Mutating a nanobody against the glutamine amidotransferase domain of GMP synthase

The starting design was a 119-residue nanobody modelled against the glutamine amidotransferase domain of Synechococcus sp. GMP synthase. Nothing here was measured: the structures and outcomes are all computed predictions.

Target sequence: MLIILDFGSQYSELIARRIRETQVYSEVLSYRTTADQIRQLSPKGIILSGGPNSVYDDYAPVCDPEIWNLGIPVLGVCYGMQLMVQQLGGQVDRAERGEYGKAALVIDDPTDLLTNVEPGSTMWMSHGDSVKTMPEGFELLAHTDNTPCAAIADHQRKFYGVQFHPEVVHSVHGMALIRNFVYHICDCEPT

Starting nanobody: EVQLVESGGGVVQPGGSLRLSCAASGSISGGLILAWYRQAPGKQRELVALIAENGYTQSADSVKGRFTISRVNAKDTVYLQMNSLRPEDTALYYCYMFTITRGDAYEYWGQGTLVTVSS

Structure prediction before any mutation:
Amino acid sequence: MLIILDFGSQYSELIARRIRETQVYSEVLSYRTTADQIRQLSPKGIILSGGPNSVYDDYAPVCDPEIWNLGIPVLGVCYGMQLMVQQLGGQVDRAERGEYGKAALVIDDPTDLLTNVEPGSTMWMSHGDSVKTMPEGFELLAHTDNTPCAAIADHQRKFYGVQFHPEVVHSVHGMALIRNFVYHICDCEPT
Amino acid sequence: EVQLVESGGGVVQPGGSLRLSCAASGSISGGLILAWYRQAPGKQRELVALIAENGYTQSADSVKGRFTISRVNAKDTVYLQMNSLRPEDTALYYCYMFTITRGDAYEYWGQGTLVTVSS
Repeated sequence: MLIILDFGSQYSELIARRIRETQVYSEVLSYRTTADQIRQLSPKGIILSGGPNSVYDDYAPVCDPEIWNLGIPVLGVCYGMQLMVQQLGGQVDRAERGEYGKAALVIDDPTDLLTNVEPGSTMWMSHGDSVKTMPEGFELLAHTDNTPCAAIADHQRKFYGVQFHPEVVHSVHGMALIRNFVYHICDCEPT
Repeated sequence: EVQLVESGGGVVQPGGSLRLSCAASGSISGGLILAWYRQAPGKQRELVALIAENGYTQSADSVKGRFTISRVNAKDTVYLQMNSLRPEDTALYYCYMFTITRGDAYEYWGQGTLVTVSS
């Protein structure tokens, strides 16, 4: 099973639908769900949803930082990527120009998460903040003209972040990315 | 299903102002992106301004400082305040909404309202 932590975005419902299309069981849970509660569920992967907040605001929703120590693959989407970056020692700032709508993805590393994602694929963007500095152990996977860190990974810990929304049909090859995470990175099997 | 109906277009002199309104037949509170696009004769449709779910706004460079987008969720209405209008702002202006409902993504477009800037 996969767990989806909900940070208050309508995109969370679409993420859950896309995971259902992989025929893998998932549950949408509150971002307040603790690492101990997650451990008891024994998920094969965790997805952090997008959200309308900025991670540097005082009231921004945060996940239990002990989740990074569970040994479970994590995919952060939009806000979820930014939260991962912040909690792991990177930096997120307001972008000079937000990126909303369609953007062409330039692939820097075509392996692992981005296997079968064609260079130049259009991705759906919806963000006003941007990753400025990656945490230690992370590598760049992809960028756009306006977003230097559009996809990042710590391959050893299996932590992945994407600034775009692969769950949205406007993201070309978004389902390929989702299947790579679910089947290959999390080692889930369709049921 | 949402229908978007624009109003407030018309003929205006250079330097003048107009306020466009976009009335939705349903709630706009679920709109992740609300926007105004425009299309001048012989040109491609271009983004004019957007407002995101969290209140973030952005405008095209060509209208920055002159046009302001806003949303009033209680009225299910999106506005475009257009100041210091120029002849090059002459176009058909479209309202746009992107939303996710019942786990599906939807794009909604209005039919457009014409703005003509001339003496």

Numbering runs sequentially along each chain, with no antibody scheme. The nanobody lay across helical residues and neighboring loops of the target. Its CDR1 met the target's Q10, Y11 and Y100, while CDR2 reached P52, G98 and Y100. CDR3 touched the target's Q10, Y11, L14, R17, W124, V168 and H170, and the framework residue D61 formed a salt bridge with the target's R97. Each candidate was made from, and compared with, the best design so far, called the parent. Mutations were always in the nanobody.

The first candidate combined L to S at position 32 with F to R at position 98, and it ranked far worse. In the parent, L32 of CDR1 rested against the target's Q10 and Y11, and F98 of CDR3 against its Y11, W124 and V168. The candidate could not be placed reliably, so its contacts were unknown. Losing both hydrophobic side chains was a plausible cause, though their effects could not be separated.

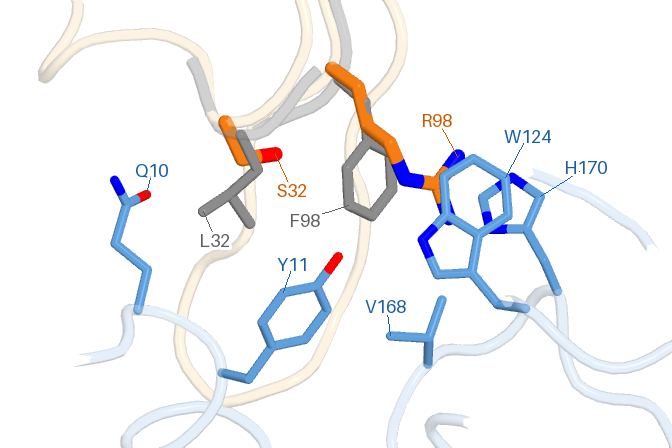
L to S at 32 and F to R at 98, overlaid on the parent's pose near the target's Y11, W124 and V168, with old side chains gray, new ones orange and target residues blue. The close-ups each come from a single predicted structure, whose polar contacts are dashed; the discussion ignores those that don't recur across predictions.

On its own, L to E at position 32 was computed to be unfavorable. The leucine's contacts with the target's Q10 and Y11 gave way to an uncertain pose. A carboxylate is costly to strip of water, and neither of those neighbors offered a positive charge in return.

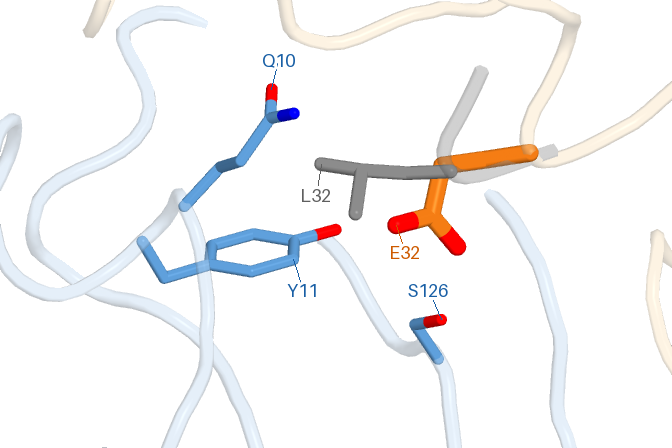
L to E at 32, with the target's Q10, Y11 and S126.

Pairing I to K at position 33 with D to T at position 104 gave a candidate that ranked far worse. I33 of CDR1 had lain against the target's Y100, and D104 of CDR3 had formed a salt bridge with its R17. No dependable pose emerged. Either the new charge at a nonpolar contact or the missing acid could have been responsible.

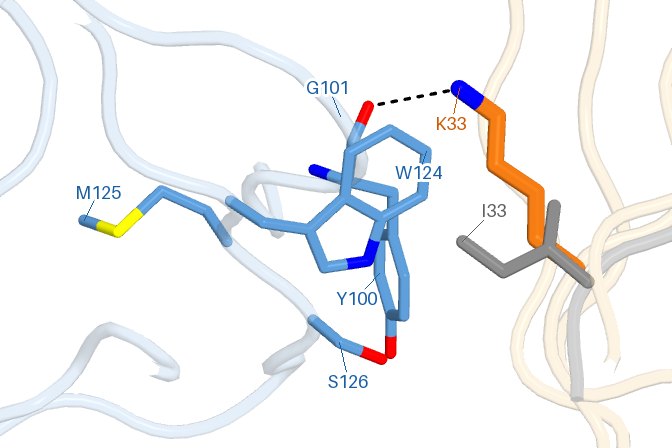
I to K at 33, with the target's Y100, W124 and S126.

F to N at position 98 was computed to be strongly unfavorable. The candidate had no convincing placement on the target. A small polar amide probably could not replace the broad ring that had covered the target's Y11, W124 and V168.

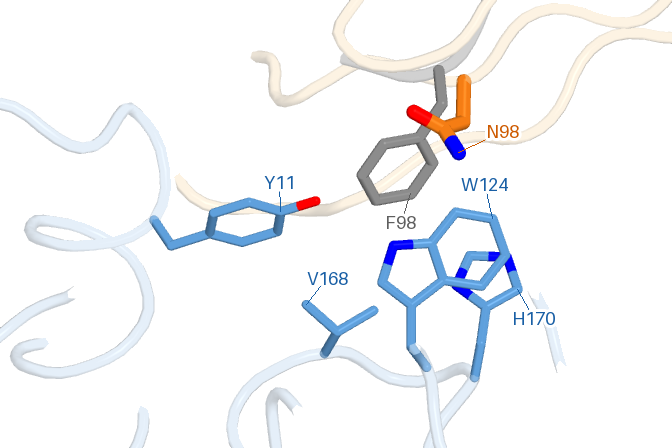
F to N at 98, with the target's Y11, W124, V168 and H170.

With Y to R at position 56, in CDR2, the candidate ranked better. The tyrosine had touched the target's Y100 and hydrogen-bonded to the backbone of its G98. The arginine reached a different part of the target, forming a salt bridge with D129 and hydrogen bonds to S54, Y56 and the backbone of G128. It also lay against the target's R94, but the polar network apparently outweighed that like charge. The nanobody's Q58 gained contact with the target's Y100, and this candidate became the parent.

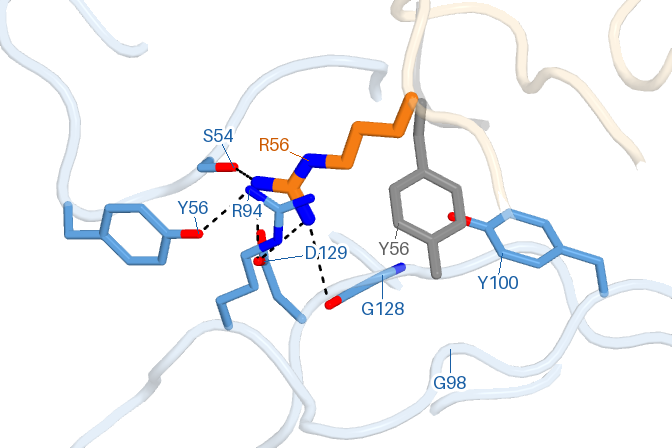
Y to R at 56, with the target's S54, Y56, R94, G98, Y100, G128 and D129.

The next candidate, F to M at position 98, ranked far worse. The parent's phenylalanine sat against the target's Y11 and W124, whereas the methionine version could not be positioned with any certainty. Methionine is hydrophobic too, which suggested that the ring's flat, rigid shape mattered.

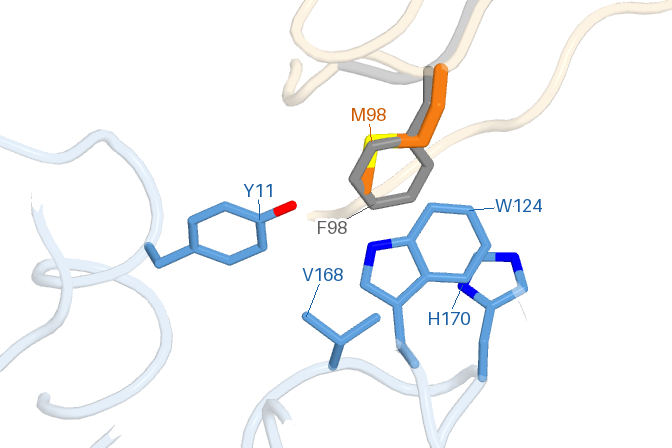
F to M at 98, with the target's Y11, W124, V168 and H170.

L to W at position 50 was computed to be highly unfavorable. This CDR2 leucine was among the side chains gathered around the target's Y100. The mutation left the pose unresolved, perhaps because the bulky indole did not fit there.

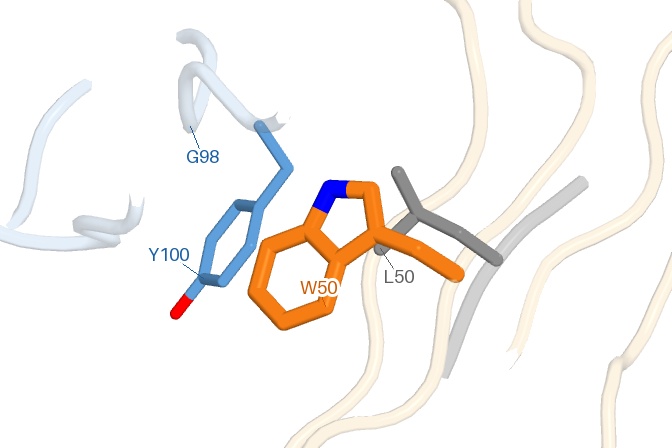
L to W at 50, with the target's G98 and Y100.

Changing G to N at position 103, in CDR3, was computed to be favorable. Glycine had hydrogen-bonded to the target's R17 through its backbone alone. Asparagine kept that bond and added a side-chain hydrogen bond to R17, a likely source of the gain, since an amide oxygen suits arginine's donors. The interface also shifted. The nanobody's E53 gained a hydrogen bond to the target's Y11, F98 exchanged the target's Y11 for H170, and I100 touched its L14, while G30 and L32 lost the target's Q10. The mutation was carried forward.

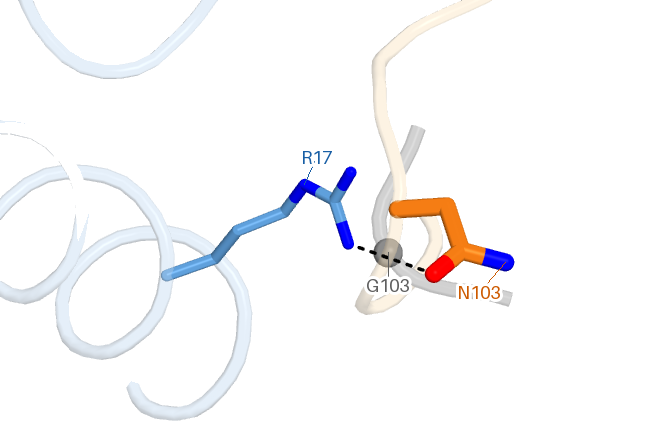
G to N at 103, with the target's R17.

A candidate with R to Q at position 56 and E to L at position 107 ranked worse. Glutamine still touched the target's R94 but lost the salt bridge to D129 and the surrounding hydrogen bonds. In CDR3, leucine kept the glutamate's contact with the target's H170 and added W124, while the nanobody's F98 lost H170. The missing polar network was a likely cause, although neither mutation was tested alone.

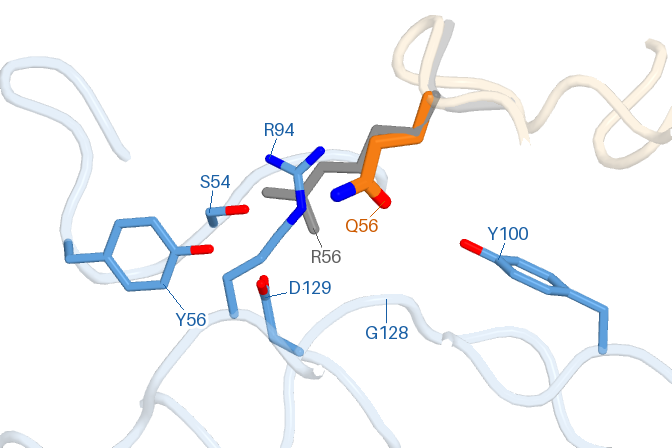
R to Q at 56, with the target's S54, Y56, R94 and D129.

Together, I to N at position 33 and R to N at position 102 ranked far worse. Isoleucine had rested against the target's Y100 and W124, but asparagine only grazed S126. At 102, in CDR3, asparagine kept the arginine's contact with the target's E13 and added a hydrogen bond. Other polar contacts appeared, yet the nanobody's L32, A52 and F98 each lost a contact with a target ring. The new hydrogen bonds seemingly could not make up for the lost packing.

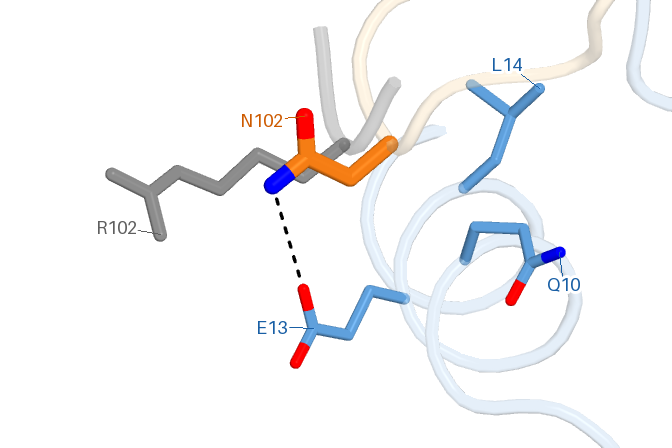
R to N at 102, with the target's Q10, E13 and L14.

L to I at position 32 with F to L at position 98 was computed to be strongly unfavorable. Where L32 had pressed against the target's Y11, isoleucine merely brushed Q10, Y11 and S126. Leucine at 98 kept the target's W124 but lost H170, and the nanobody's N103 lost its backbone bond to the target's R17. Both replacements were hydrophobic, which again pointed to shape, without showing which mattered more.

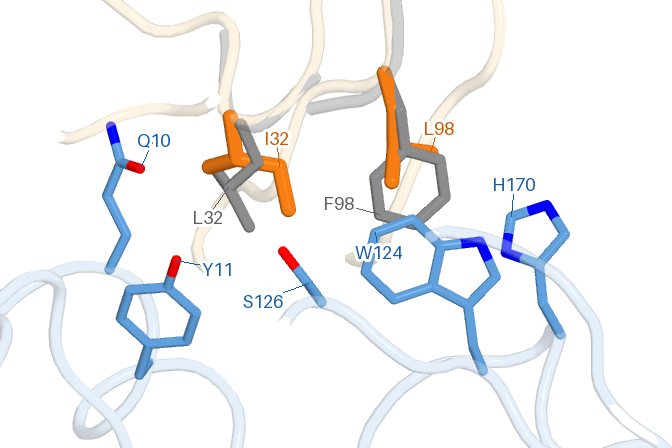
L to I at 32 and F to L at 98, with the target's Q10, Y11, W124, S126 and H170.

When E to Y at position 53 was tried, the candidate ranked far worse. This CDR2 glutamate had hydrogen-bonded to the target's Y11 and lain against both Y11 and P52. Tyrosine retained only P52. A carboxylate is a good acceptor for a tyrosine hydroxyl, and losing that pairing probably contributed.

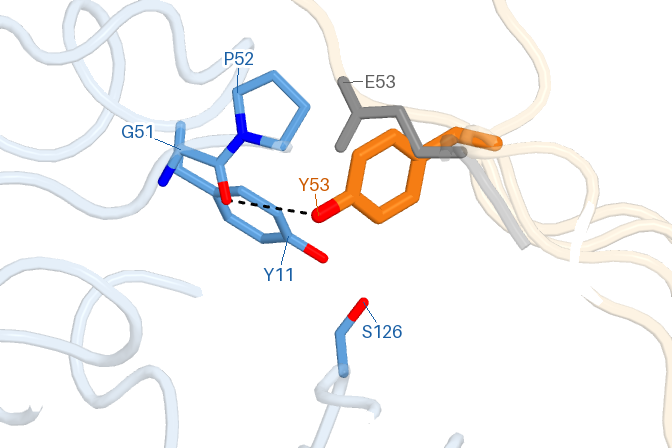
E to Y at 53, with the target's Y11, G51, P52 and S126.

The combination of E to P at position 53 and R to E at position 56 ranked far worse. Proline gave up the target's Y11 and P52 and touched Y100 instead. Glutamate at 56 formed a salt bridge with the target's R94 but abandoned S54, Y56, G128 and D129. Turning a like-charge contact into a salt bridge was thus not enough when so much else was lost.

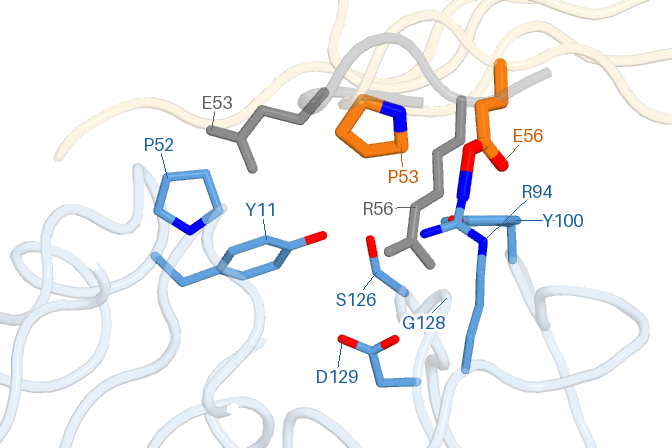
E to P at 53 and R to E at 56, with the target's Y11, P52, R94, Y100 and D129.

G to S at position 30 together with D to E at position 104 ranked better. The CDR1 glycine had no lasting target contact by then, and serine only skimmed the target's Q10. In this parent, D104 paired with the target's R18. Glutamate, longer by a methylene, kept that salt bridge while also touching the target's V169 and hydrogen-bonding to its backbone. The extra reach was a plausible explanation, but neither mutation was isolated. Both passed into the new parent.

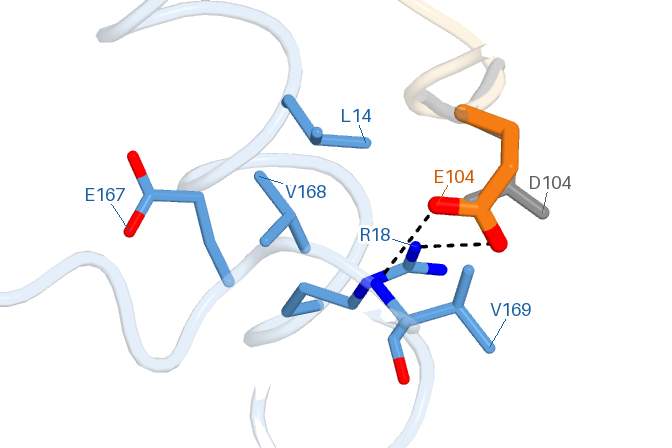
D to E at 104, with the target's L14, R18, V168 and V169.

The reversion R to Y at position 56 was computed to be unfavorable. Tyrosine returned to the target's Y100 and G98 backbone, giving up the bonds to its S54, Y56 and D129. Arginine's advantage therefore held in this later background too.

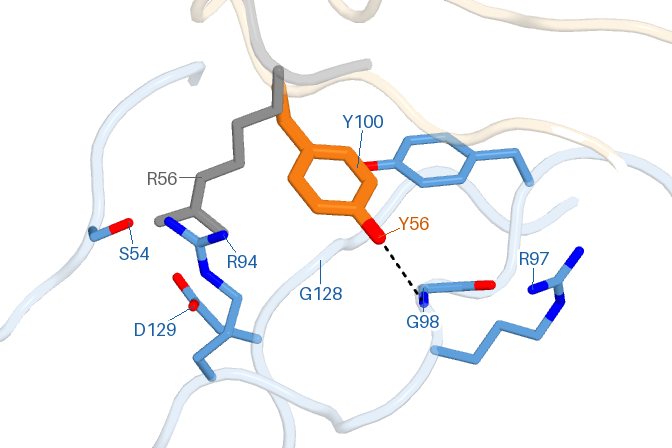
R to Y at 56, with the target's S54, R94, G98, Y100 and D129.

A candidate carrying E to V at position 53 ranked worse. Valine could not hydrogen-bond to the target's Y11 and made only glancing contact with Y11 and P52. The nanobody's T99 and I100 gained hydrogen bonds to the target's Q10, though I100 lost Y11. As with tyrosine and proline at 53, a lower rank accompanied the loss of the glutamate's hydrogen bond.

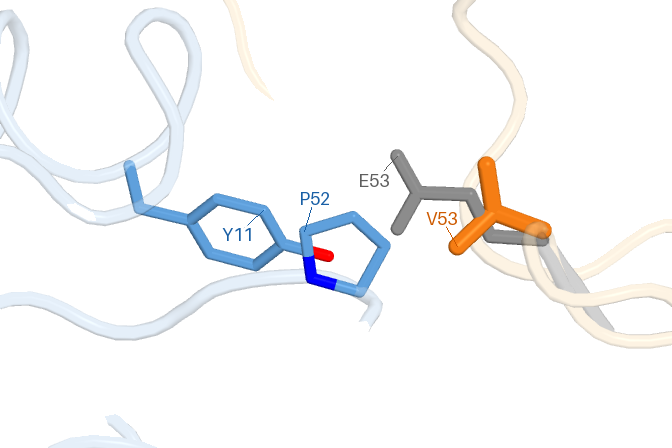
E to V at 53, with the target's Y11 and P52.

R to K at position 56, combined with R to W at position 102, was computed to be unfavorable. Lysine kept the charge but held no stable target contact, perhaps because it lacks arginine's broad array of donors. At 102, contact moved from the target's E13 to R17, and the nanobody's N103 lost its side-chain bond to R17 while gaining close contact with it. Either mutation could have accounted for the result.

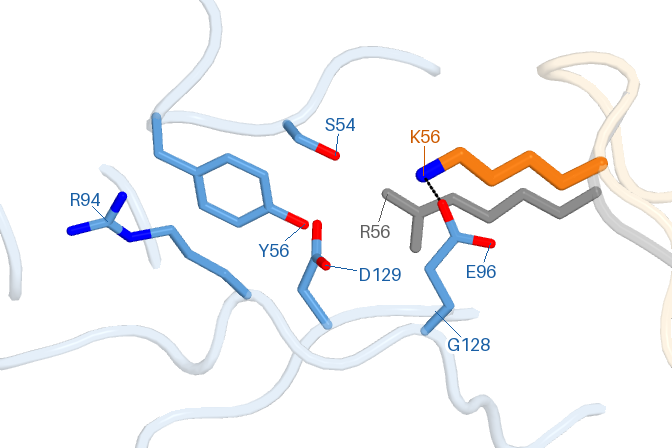
R to K at 56, with the target's S54, Y56, R94 and D129.

The best design overall carried G to S at position 30, Y to R at position 56, G to N at position 103 and D to E at position 104. It ranked far better than the start, and its interface was predicted with confidence.

Final nanobody: EVQLVESGGGVVQPGGSLRLSCAASGSISSGLILAWYRQAPGKQRELVALIAENGRTQSADSVKGRFTISRVNAKDTVYLQMNSLRPEDTALYYCYMFTITRNEAYEYWGQGTLVTVSS

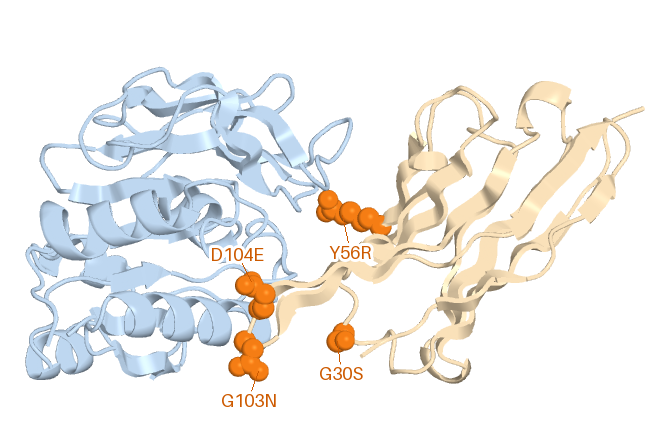
The whole final complex, with the target pale blue, the nanobody pale orange and the side chains that differ from the start as orange spheres.

For this target, the predictions favor a closely fitted hydrophobic core. That means phenylalanine at nanobody position 98 against the target's W124 and H170, leucine at 32 against Y11, and moderately sized nonpolar residues at 33 and 50 against Y100, although 33 was only ever mutated in pairs. The nanobody's I100, beside the target's L14 and V168, and its D61, paired with R97, also contributed contacts but went untested.

Around that core, the predictions favor polar side chains that reach specific target partners: arginine at 56 for S54, Y56 and D129, glutamate at 53 for Y11, and asparagine at 103 for R17. Glutamate at 104, for R18 and V169, has support only alongside serine at 30. They argue against charged or small polar residues in the core, non-aromatic replacements at 98, tryptophan at 50, and giving up the hydrogen bonds at 53 and 56.